Biochemist: The target is an AAA-ATPase, with this sequence: MGAVTLVGDRQTGKTHGLLAVAVADAIRGRRVVYQAQTLTVAYDHMRDVAEMIPETLIRRVSRTNGKYRIELFNGGVVWFRSHGQEALPASRRIDTYLLDDWASSWVPKAASAAEFLYVAQMAEDA

The starting minibinder is: MFKMTVFRKLKGARAKYDVEIEPSEDGDGDILRLIITATVKYDDSDEEKEKELEAEVEDDPMSLSGKLQDLFYDAVFKNLGVKEIER

Predicted structure:
């Protein structure tokens, strides 16, 4: 039996899929937002994404004042936010917006402006 | 199975992709099966067009994302005949 994470469940294929998109798009130089239910969850997934990106590509991992992001040397970036946080300042150009565990039929304005918007809804059943 | 919905902005239309990702039955655990249902709605019509595509891909970030982008493009521009690429 492998290690069990402190967040308990590593089961969500939807989260894994979204994190894979975040990694790949950032490596392609795209500006990515990943938004989770809470800031704690977003931070955990920032750690996951940082482990998935070759360390030599990462320029900086920032944790300042809950403003979590991973910056790559090629200009790619992933911001990690909670559902409760305001969107990024201004209608900043975001190429890929990833909404995890989203329960609403509406989406944030910044998300609707992105070139691609990925929505993983709250799980209904197994 | 993992499902997500992807929205894509197009000129004069909107694309929606219903994505299903699951382990491939034929793989040794490293292959994913992707099923994409693309729906295009034109701004000036009530008609919707739909196309389903599927593929297999290795379970790593670059391969998965790359294959998804290929399927997104093929479904809308090659299969449903959307004429111009906006991006």
């Amino acid at each position: 039996m492998g290690a069990v994470t402190l967040v308990g469940d590593r089961q969500t294929g939807k989260t894994h899929g979204l994190l894979a998109v975040a990694v790949a798009d950032a490596i392609r130089g795209r500006r990515v937002v990943y938004q989770a239910q809470t800031l704690t969850v977003a931070y955990d997934h920032m750690r996951d994404v940082a482990e998935m990106i070759p360390e030599t590509l990462i320029r900086r991992v920032s944790r300042t004042n809950g403003k979590y992001r991973i910056e790559l040397f090629n200009g790619g970036v992933v911001w990690f936010r909670s559902h409760g946080q305001e969107a990024l300042p201004a209608s900043r150009r975001i190429d890929t917006y990833l909404l995890d565990d989203w329960a609403s039929s509406w989406v944030p304005k910044a998300a609707s402006a992105a070139e691609f918007l990925y929505v993983a809804q709250m799980a209904e059943d197994a | 199975m993992f499902k997500m919905t992807v929205f894509r902005k197009l000129k004069g239309a909107r694309a929606k992709y219903d994505v299903e990702i699951e382990p491939s039955e034929d793989g040794d655990g490293d292959i994913l099966r992707l099923i994409i249902t693309a729906t295009v709605k034109y701004d000036d019509s009530d008609e919707e067009k739909e196309k389903e595509l599927e593929a297999e891909v290795e379970d790593d970030p670059m391969s998965l994302s790359g294959k998804l982008q290929d399927l997104f493009y093929d479904a809308v521009f090659k299969n449903l005949g959307v004429k111009e690429i906006e991006r």

Structural biologist: The structures and binding effects here are all model predictions, so experiments might show something different.

Biochemist: What happens on changing the binder's phenylalanine 2 to glutamine, in its first strand?

Structural biologist: The edit is expected to help, and this variant becomes the template, the design on which edits are made and judged. Phe2 rests against target Gly13 and Lys14, whereas Gln2 hydrogen-bonds to the backbone of target Thr15 and Gly17 and touches His16. Binder Met4 also gains contact with target Gly17 and Leu18. An amide probably suits this loop's exposed backbone better than a ring does.

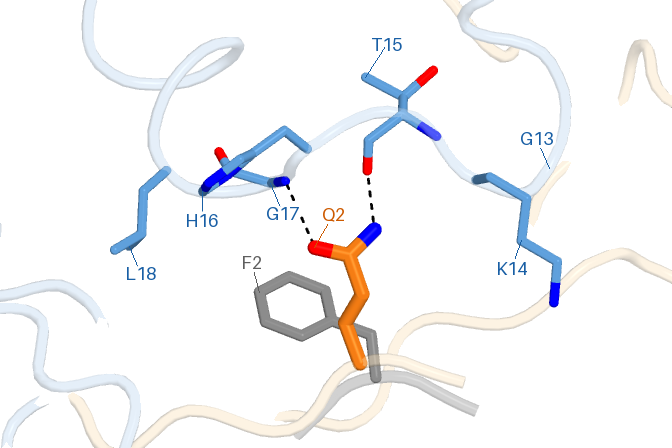
Phenylalanine 2 to glutamine, with the old side chain gray, the new one orange and target residues Gly13 through Leu18 blue. These views use one predicted model apiece and draw its polar contacts as dashes; the description keeps to bonds found in a majority of the models.

Biochemist: And next door, lysine 3 to arginine?

Structural biologist: It ranks about the same, so Lys3 stays. Lysine only grazes target Ala120, and arginine, which keeps the charge, merely brushes that residue and Gln121.

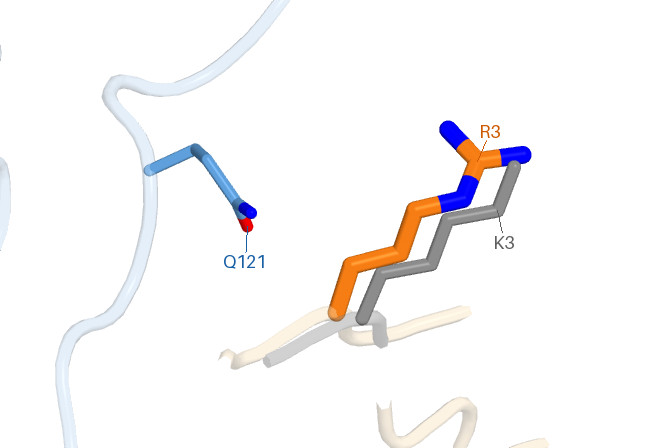
Lysine 3 to arginine, beside target Gln121.

Biochemist: What about arginine 8 to tyrosine in that strand, with glutamine 69 to leucine in the first helix?

Structural biologist: The pair is computed to be strongly unfavorable and is dropped. In the template, Arg8 lies against target Phe116, and binder Gln69 hydrogen-bonds to target Tyr118. The variant cannot be placed reliably on the target, so I can neither describe new contacts nor blame one edit.

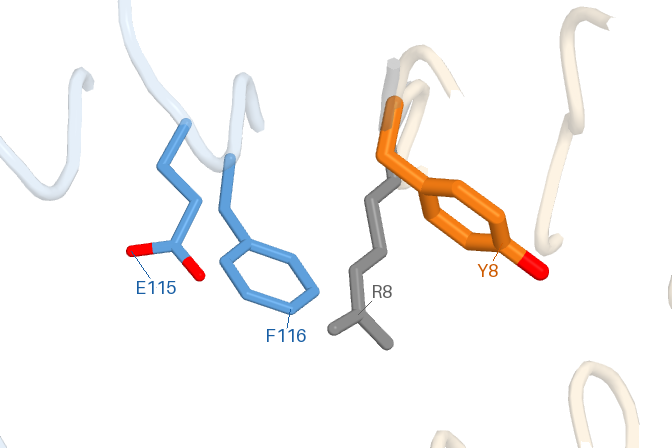
Arginine 8 to tyrosine, with the variant overlaid on the earlier pose near target Glu115 and Phe116.

Biochemist: How does arginine 8 to glutamine fare alone?

Structural biologist: It ranks better, and Gln8 joins the template. Both side chains lie against target Phe116, but binder Lys9 now makes a backbone hydrogen bond with target Glu115, while binder Asp59 loses its bond to target Gly13. The benefit may come from extending the pairing between binder and target strands.

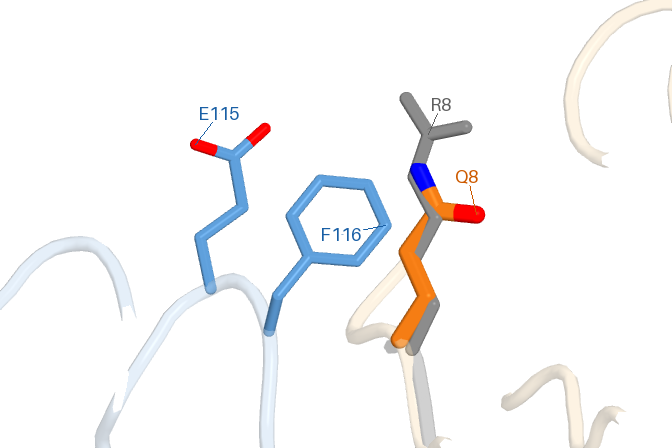
Arginine 8 to glutamine, with target Glu115 and Phe116.

Biochemist: Staying in that strand, what of methionine 4 to phenylalanine?

Structural biologist: The predicted effect is neutral, and Met4 remains. The ring keeps methionine's contacts with target Leu18 and Tyr118 and trades Gly17 for Ala120. Either hydrophobic side chain seems to serve.

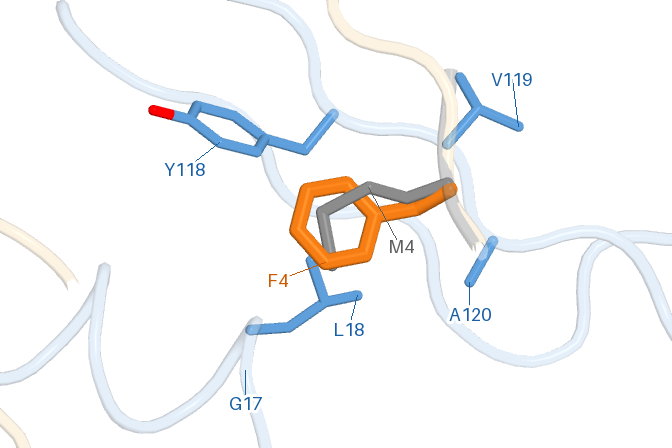
Methionine 4 to phenylalanine, among target Gly17, Leu18, Tyr118 and Ala120.

Biochemist: What does aspartate 59 to tyrosine do, in the loop before the helix?

Structural biologist: It is expected to hurt badly. Asp59 hydrogen-bonds to target Thr15, while the tyrosine leans on target His16 and Ala20. The binder shifts, and its Gln2 and Met4 both lose target Gly17. The bulky ring may fit only by displacing those contacts.

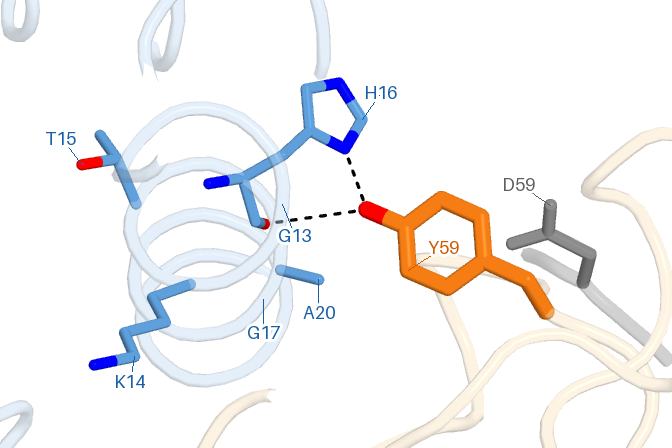
Aspartate 59 to tyrosine, near target Thr15, His16 and Ala20.

Biochemist: And aspartate 59 to asparagine?

Structural biologist: The ranking hardly moves. The bond to target Thr15 disappears, and Asn59 just skims target Thr5 and Leu6, suggesting that neither that bond nor the negative charge is essential.

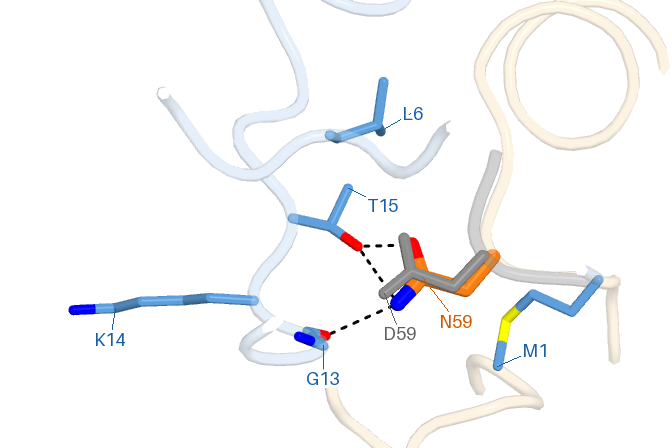
Aspartate 59 to asparagine, with target Leu6 and Gly13 through Thr15.

Biochemist: How about aspartate 59 to alanine?

Structural biologist: That is also computed to be neutral, so the template keeps Asp59. Ala59 bonds to target Thr15 through its own backbone. Tyrosine's penalty therefore looks more like a matter of bulk than of losing aspartate.

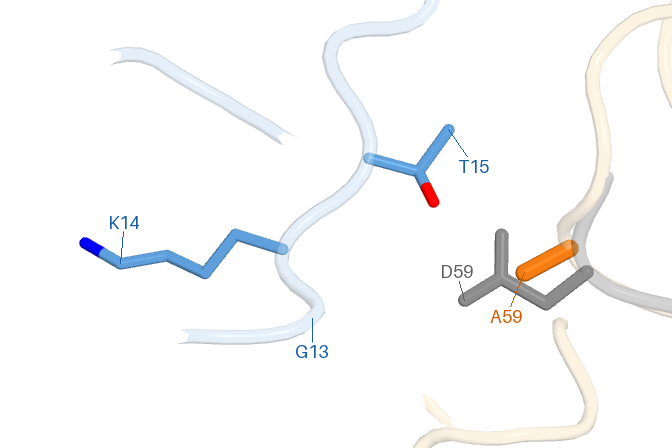
Aspartate 59 to alanine, beside target Gly13, Lys14 and Thr15.

Biochemist: Moving into the helix, what about proline 61 to tyrosine?

Structural biologist: This variant ranks worse and is set aside. Pro61 sits against Ala20 and Val23 of the target helix. Tyrosine keeps target Ala20 but exchanges Val23 for His16 and Met52, and binder Phe72 loses target Phe116. The compact proline apparently fits this surface better.

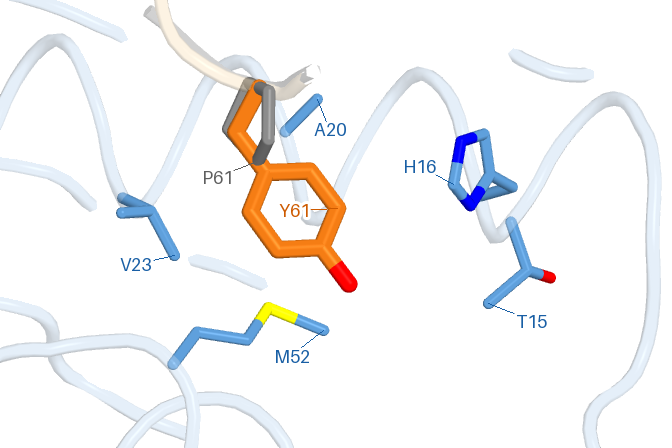
Proline 61 to tyrosine, among target His16, Ala20, Val23 and Met52.

Biochemist: Suppose glutamine 8 to arginine comes with phenylalanine 72 to tryptophan, in the helix?

Structural biologist: The predicted effect is strongly negative, and neither is kept. Arg8 retains target Phe116 and adds a salt bridge to Glu115. However, Trp72 holds only target Phe116, where phenylalanine also reaches Tyr118, and binder Gln69 switches its hydrogen bond from target Tyr118 to Asp25. Undoing a helpful edit and loosening the hold on that tyrosine could both contribute.

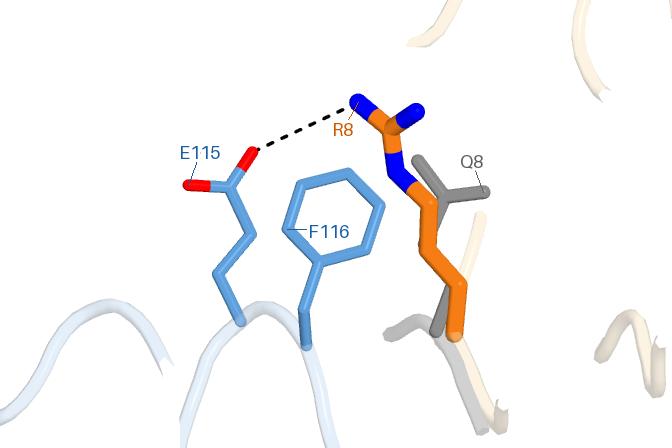
Glutamine 8 to arginine, next to target Glu115 and Phe116.

Biochemist: What about leucine 64 to asparagine, also in the helix?

Structural biologist: It ranks far worse, so Leu64 stays. The leucine only grazes target Gly17 and Ala20, and the variant has no trustworthy bound arrangement, so contacts don't explain the drop. Asparagine is polar and a poor helix former, and might unsettle the binder itself.

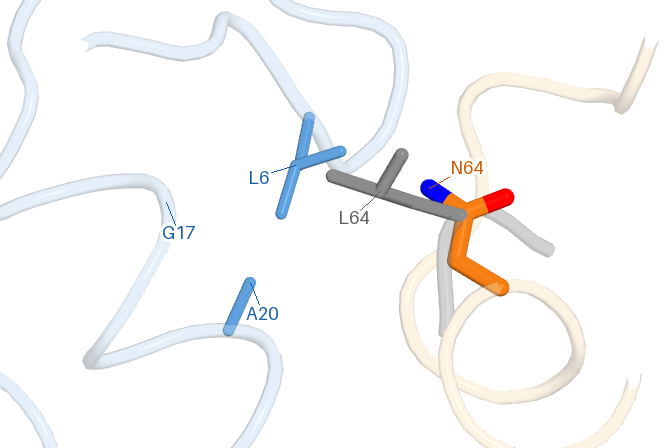
Leucine 64 to asparagine, near target Leu6, Gly17 and Ala20.

Biochemist: Back in the first strand, how does glutamine 2 to tryptophan do?

Structural biologist: It is computed to be unfavorable. Gln2's hydrogen bonds to target Thr15 and Gly17 give way to packing against Val7, Gly13 and Lys14, and binder Met4 loses target Gly17 and Leu18. As with phenylalanine, a ring seems a poor substitute for the amide.

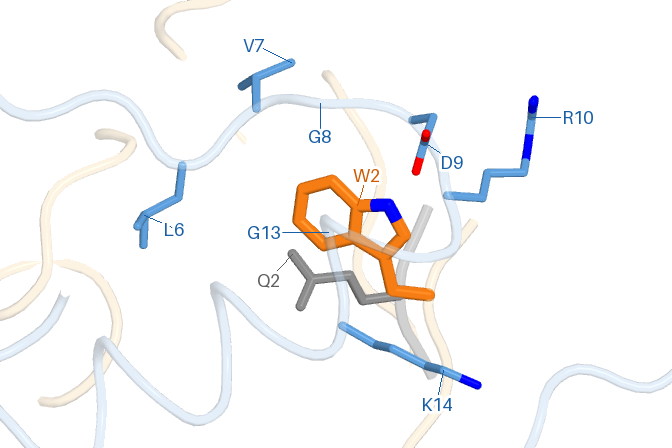
Glutamine 2 to tryptophan, with target Val7, Gly13 and Lys14.

Biochemist: And glutamine 2 to phenylalanine together with valine 6 to isoleucine, along the same strand?

Structural biologist: Together they are expected to hurt a great deal, leaving the template unchanged. Phe2 returns to target Gly13 and Lys14 without glutamine's bonds. Ile6 touches target Tyr118 as valine does, but binder Met4 and Phe72 both lose that tyrosine. The reversion probably costs something, and isoleucine may crowd its neighbors, though its share isn't isolated.

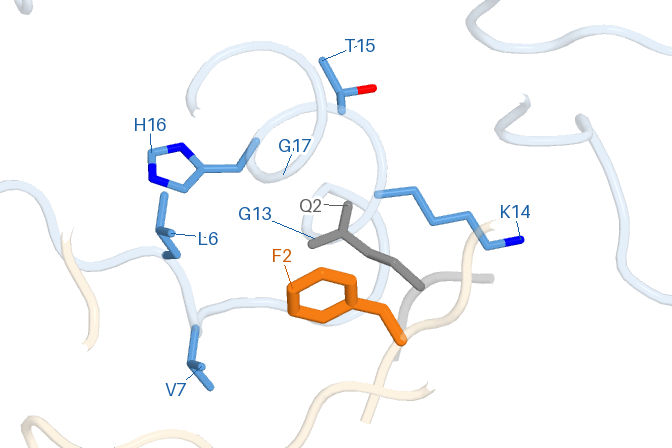
Glutamine 2 to phenylalanine, beside target Gly13 through Gly17.

Biochemist: What comes of glutamate 86 to phenylalanine, in the binder's tail?

Structural biologist: Little change is predicted, and the edit isn't adopted. Glu86 lies near the like-charged target Glu115, while Phe86 finds no lasting partner on the target. Any repulsion there seems to matter little.

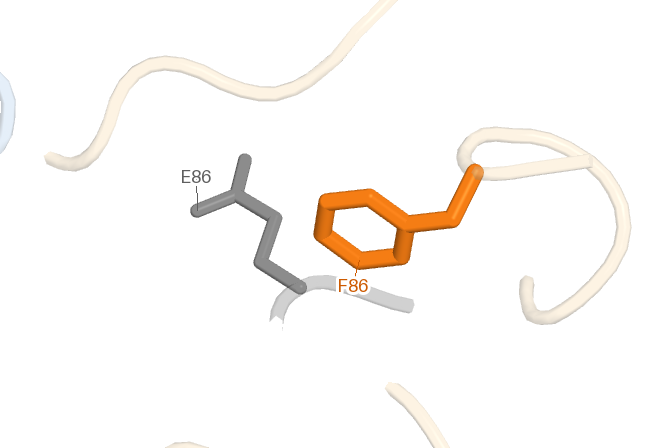
Glutamate 86 to phenylalanine, with the old binder overlaid on the new pose and no target residue near enough to draw.

Biochemist: How about glutamine 2 to methionine plus methionine 62 to phenylalanine, in the helix?

Structural biologist: That combination ranks far worse and is discarded. Met2 touches target Gly13, Lys14 and Gly17 but lacks glutamine's hydrogen bonds. Binder position 62 keeps target Ile27 and swaps Ala24 for Val23. The binder shifts, with its Pro61 losing target Val23 and its Met4 losing target Gly17 and Leu18. Either edit, or both, could be responsible.

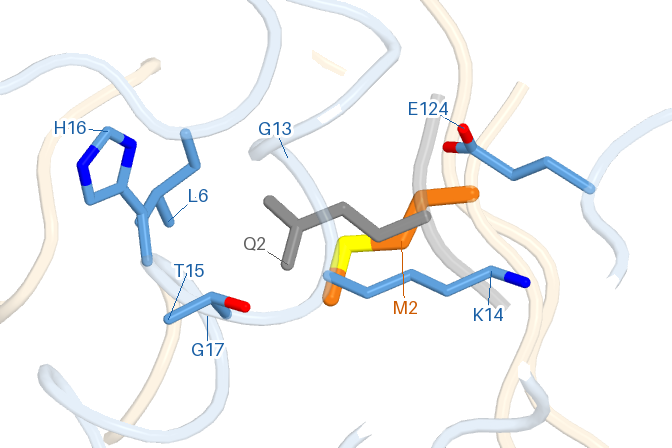
Glutamine 2 to methionine, near target Gly13 through Gly17.

Biochemist: What about leucine 32 to asparagine, in the third strand, with glutamine 69 to leucine?

Structural biologist: The predicted effect is positive, and both enter the template. Binder position 32 only brushes target Gly13 before and after. Position 69 gives up its hydrogen bond to target Tyr118 to lie against Phe116, a plausible partner for leucine. Binder Asp59 and Leu64 also gain contacts with target Thr15. Neither edit can take sole credit, but Leu69 appears tolerable here, which casts some suspicion on Tyr8 in the earlier pair.

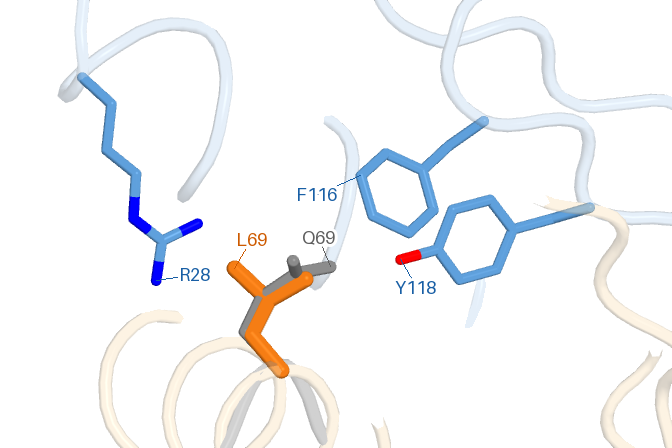
Glutamine 69 to leucine, among target Arg28, Phe116 and Tyr118.

Biochemist: On that template, what does leucine 64 to phenylalanine do?

Structural biologist: It is expected to hurt, so leucine remains. Leu64 now rests on target Thr15 and Ala20, whereas the ring meets Gly17. The binder moves, and its Gln2 loses both bonds to the target backbone, suggesting too little room for a ring.

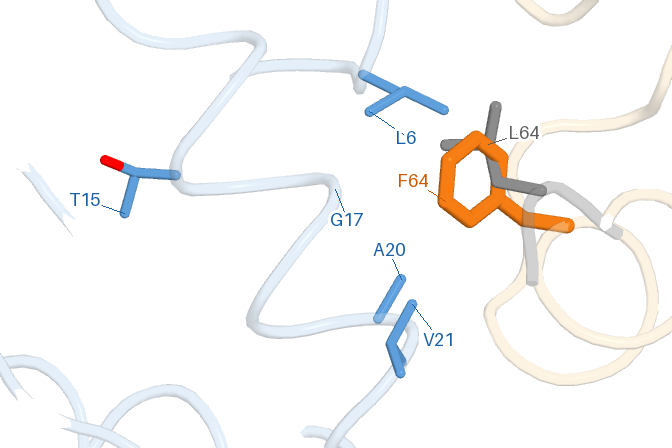
Leucine 64 to phenylalanine, with target Thr15, Gly17 and Ala20.

Biochemist: And phenylalanine 7 to asparagine, in the first strand, with aspartate 59 to serine?

Structural biologist: The pair is computed to be unfavorable and isn't kept. Asn7 preserves the backbone bond to target Leu117 but loses the ring's packing against Leu117 and Val119. Ser59 loses aspartate's contacts with target Gly13 through Thr15. Since position 59 tolerates alanine and asparagine on an earlier template, I suspect the missing ring, without being able to separate the edits.

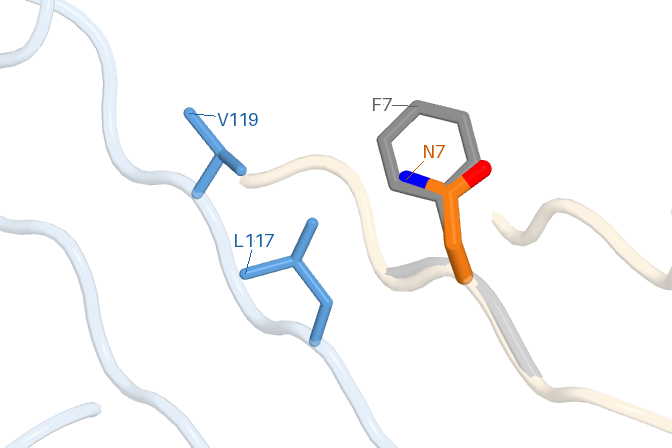
Phenylalanine 7 to asparagine, beside target Leu117 and Val119.

Biochemist: Which design comes out best overall?

Structural biologist: The one carrying phenylalanine 2 to glutamine, arginine 8 to glutamine, leucine 32 to asparagine and glutamine 69 to leucine. It ranks far better than the start, and its interface is predicted with confidence.

Its sequence is: MQKMTVFQKLKGARAKYDVEIEPSEDGDGDINRLIITATVKYDDSDEEKEKELEAEVEDDPMSLSGKLLDLFYDAVFKNLGVKEIER

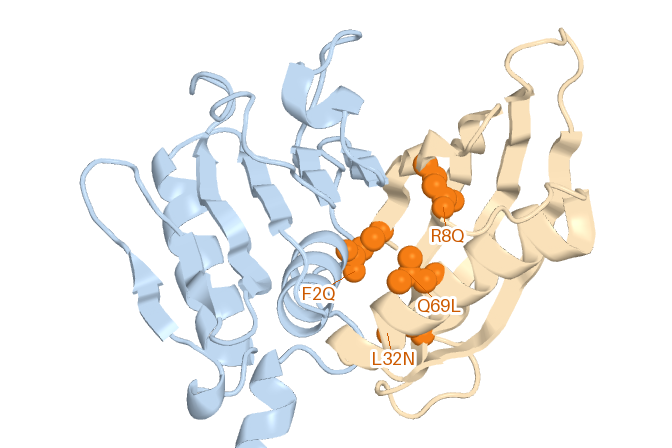
The final complex, with the target pale blue, the binder pale orange and side chains that differ from the start as orange spheres.

Biochemist: So what does this target want from a binder?

Structural biologist: The predictions favor a strand that pairs backbone to backbone with target Glu115, Leu117 and Val119, here through binder Lys9, Phe7 and Thr5. They prefer glutamine at binder position 2, bonding to the backbone of target Thr15 and Gly17, and glutamine over arginine at position 8. Hydrophobic side chains at binder positions 4, 6, 7, 69 and 72 cover the target strand from Phe116 to Ala120. Against the target helix, they favor nonpolar, nonaromatic residues: binder Pro61, Met62 and Leu64.

They disfavor aromatic rings at binder positions 2, 59, 61 and 64, and asparagine at 64. Enlarging positions 6, 62 or 72, putting tyrosine at 8 or removing the ring at 7 also looks risky, though that evidence comes only from paired edits.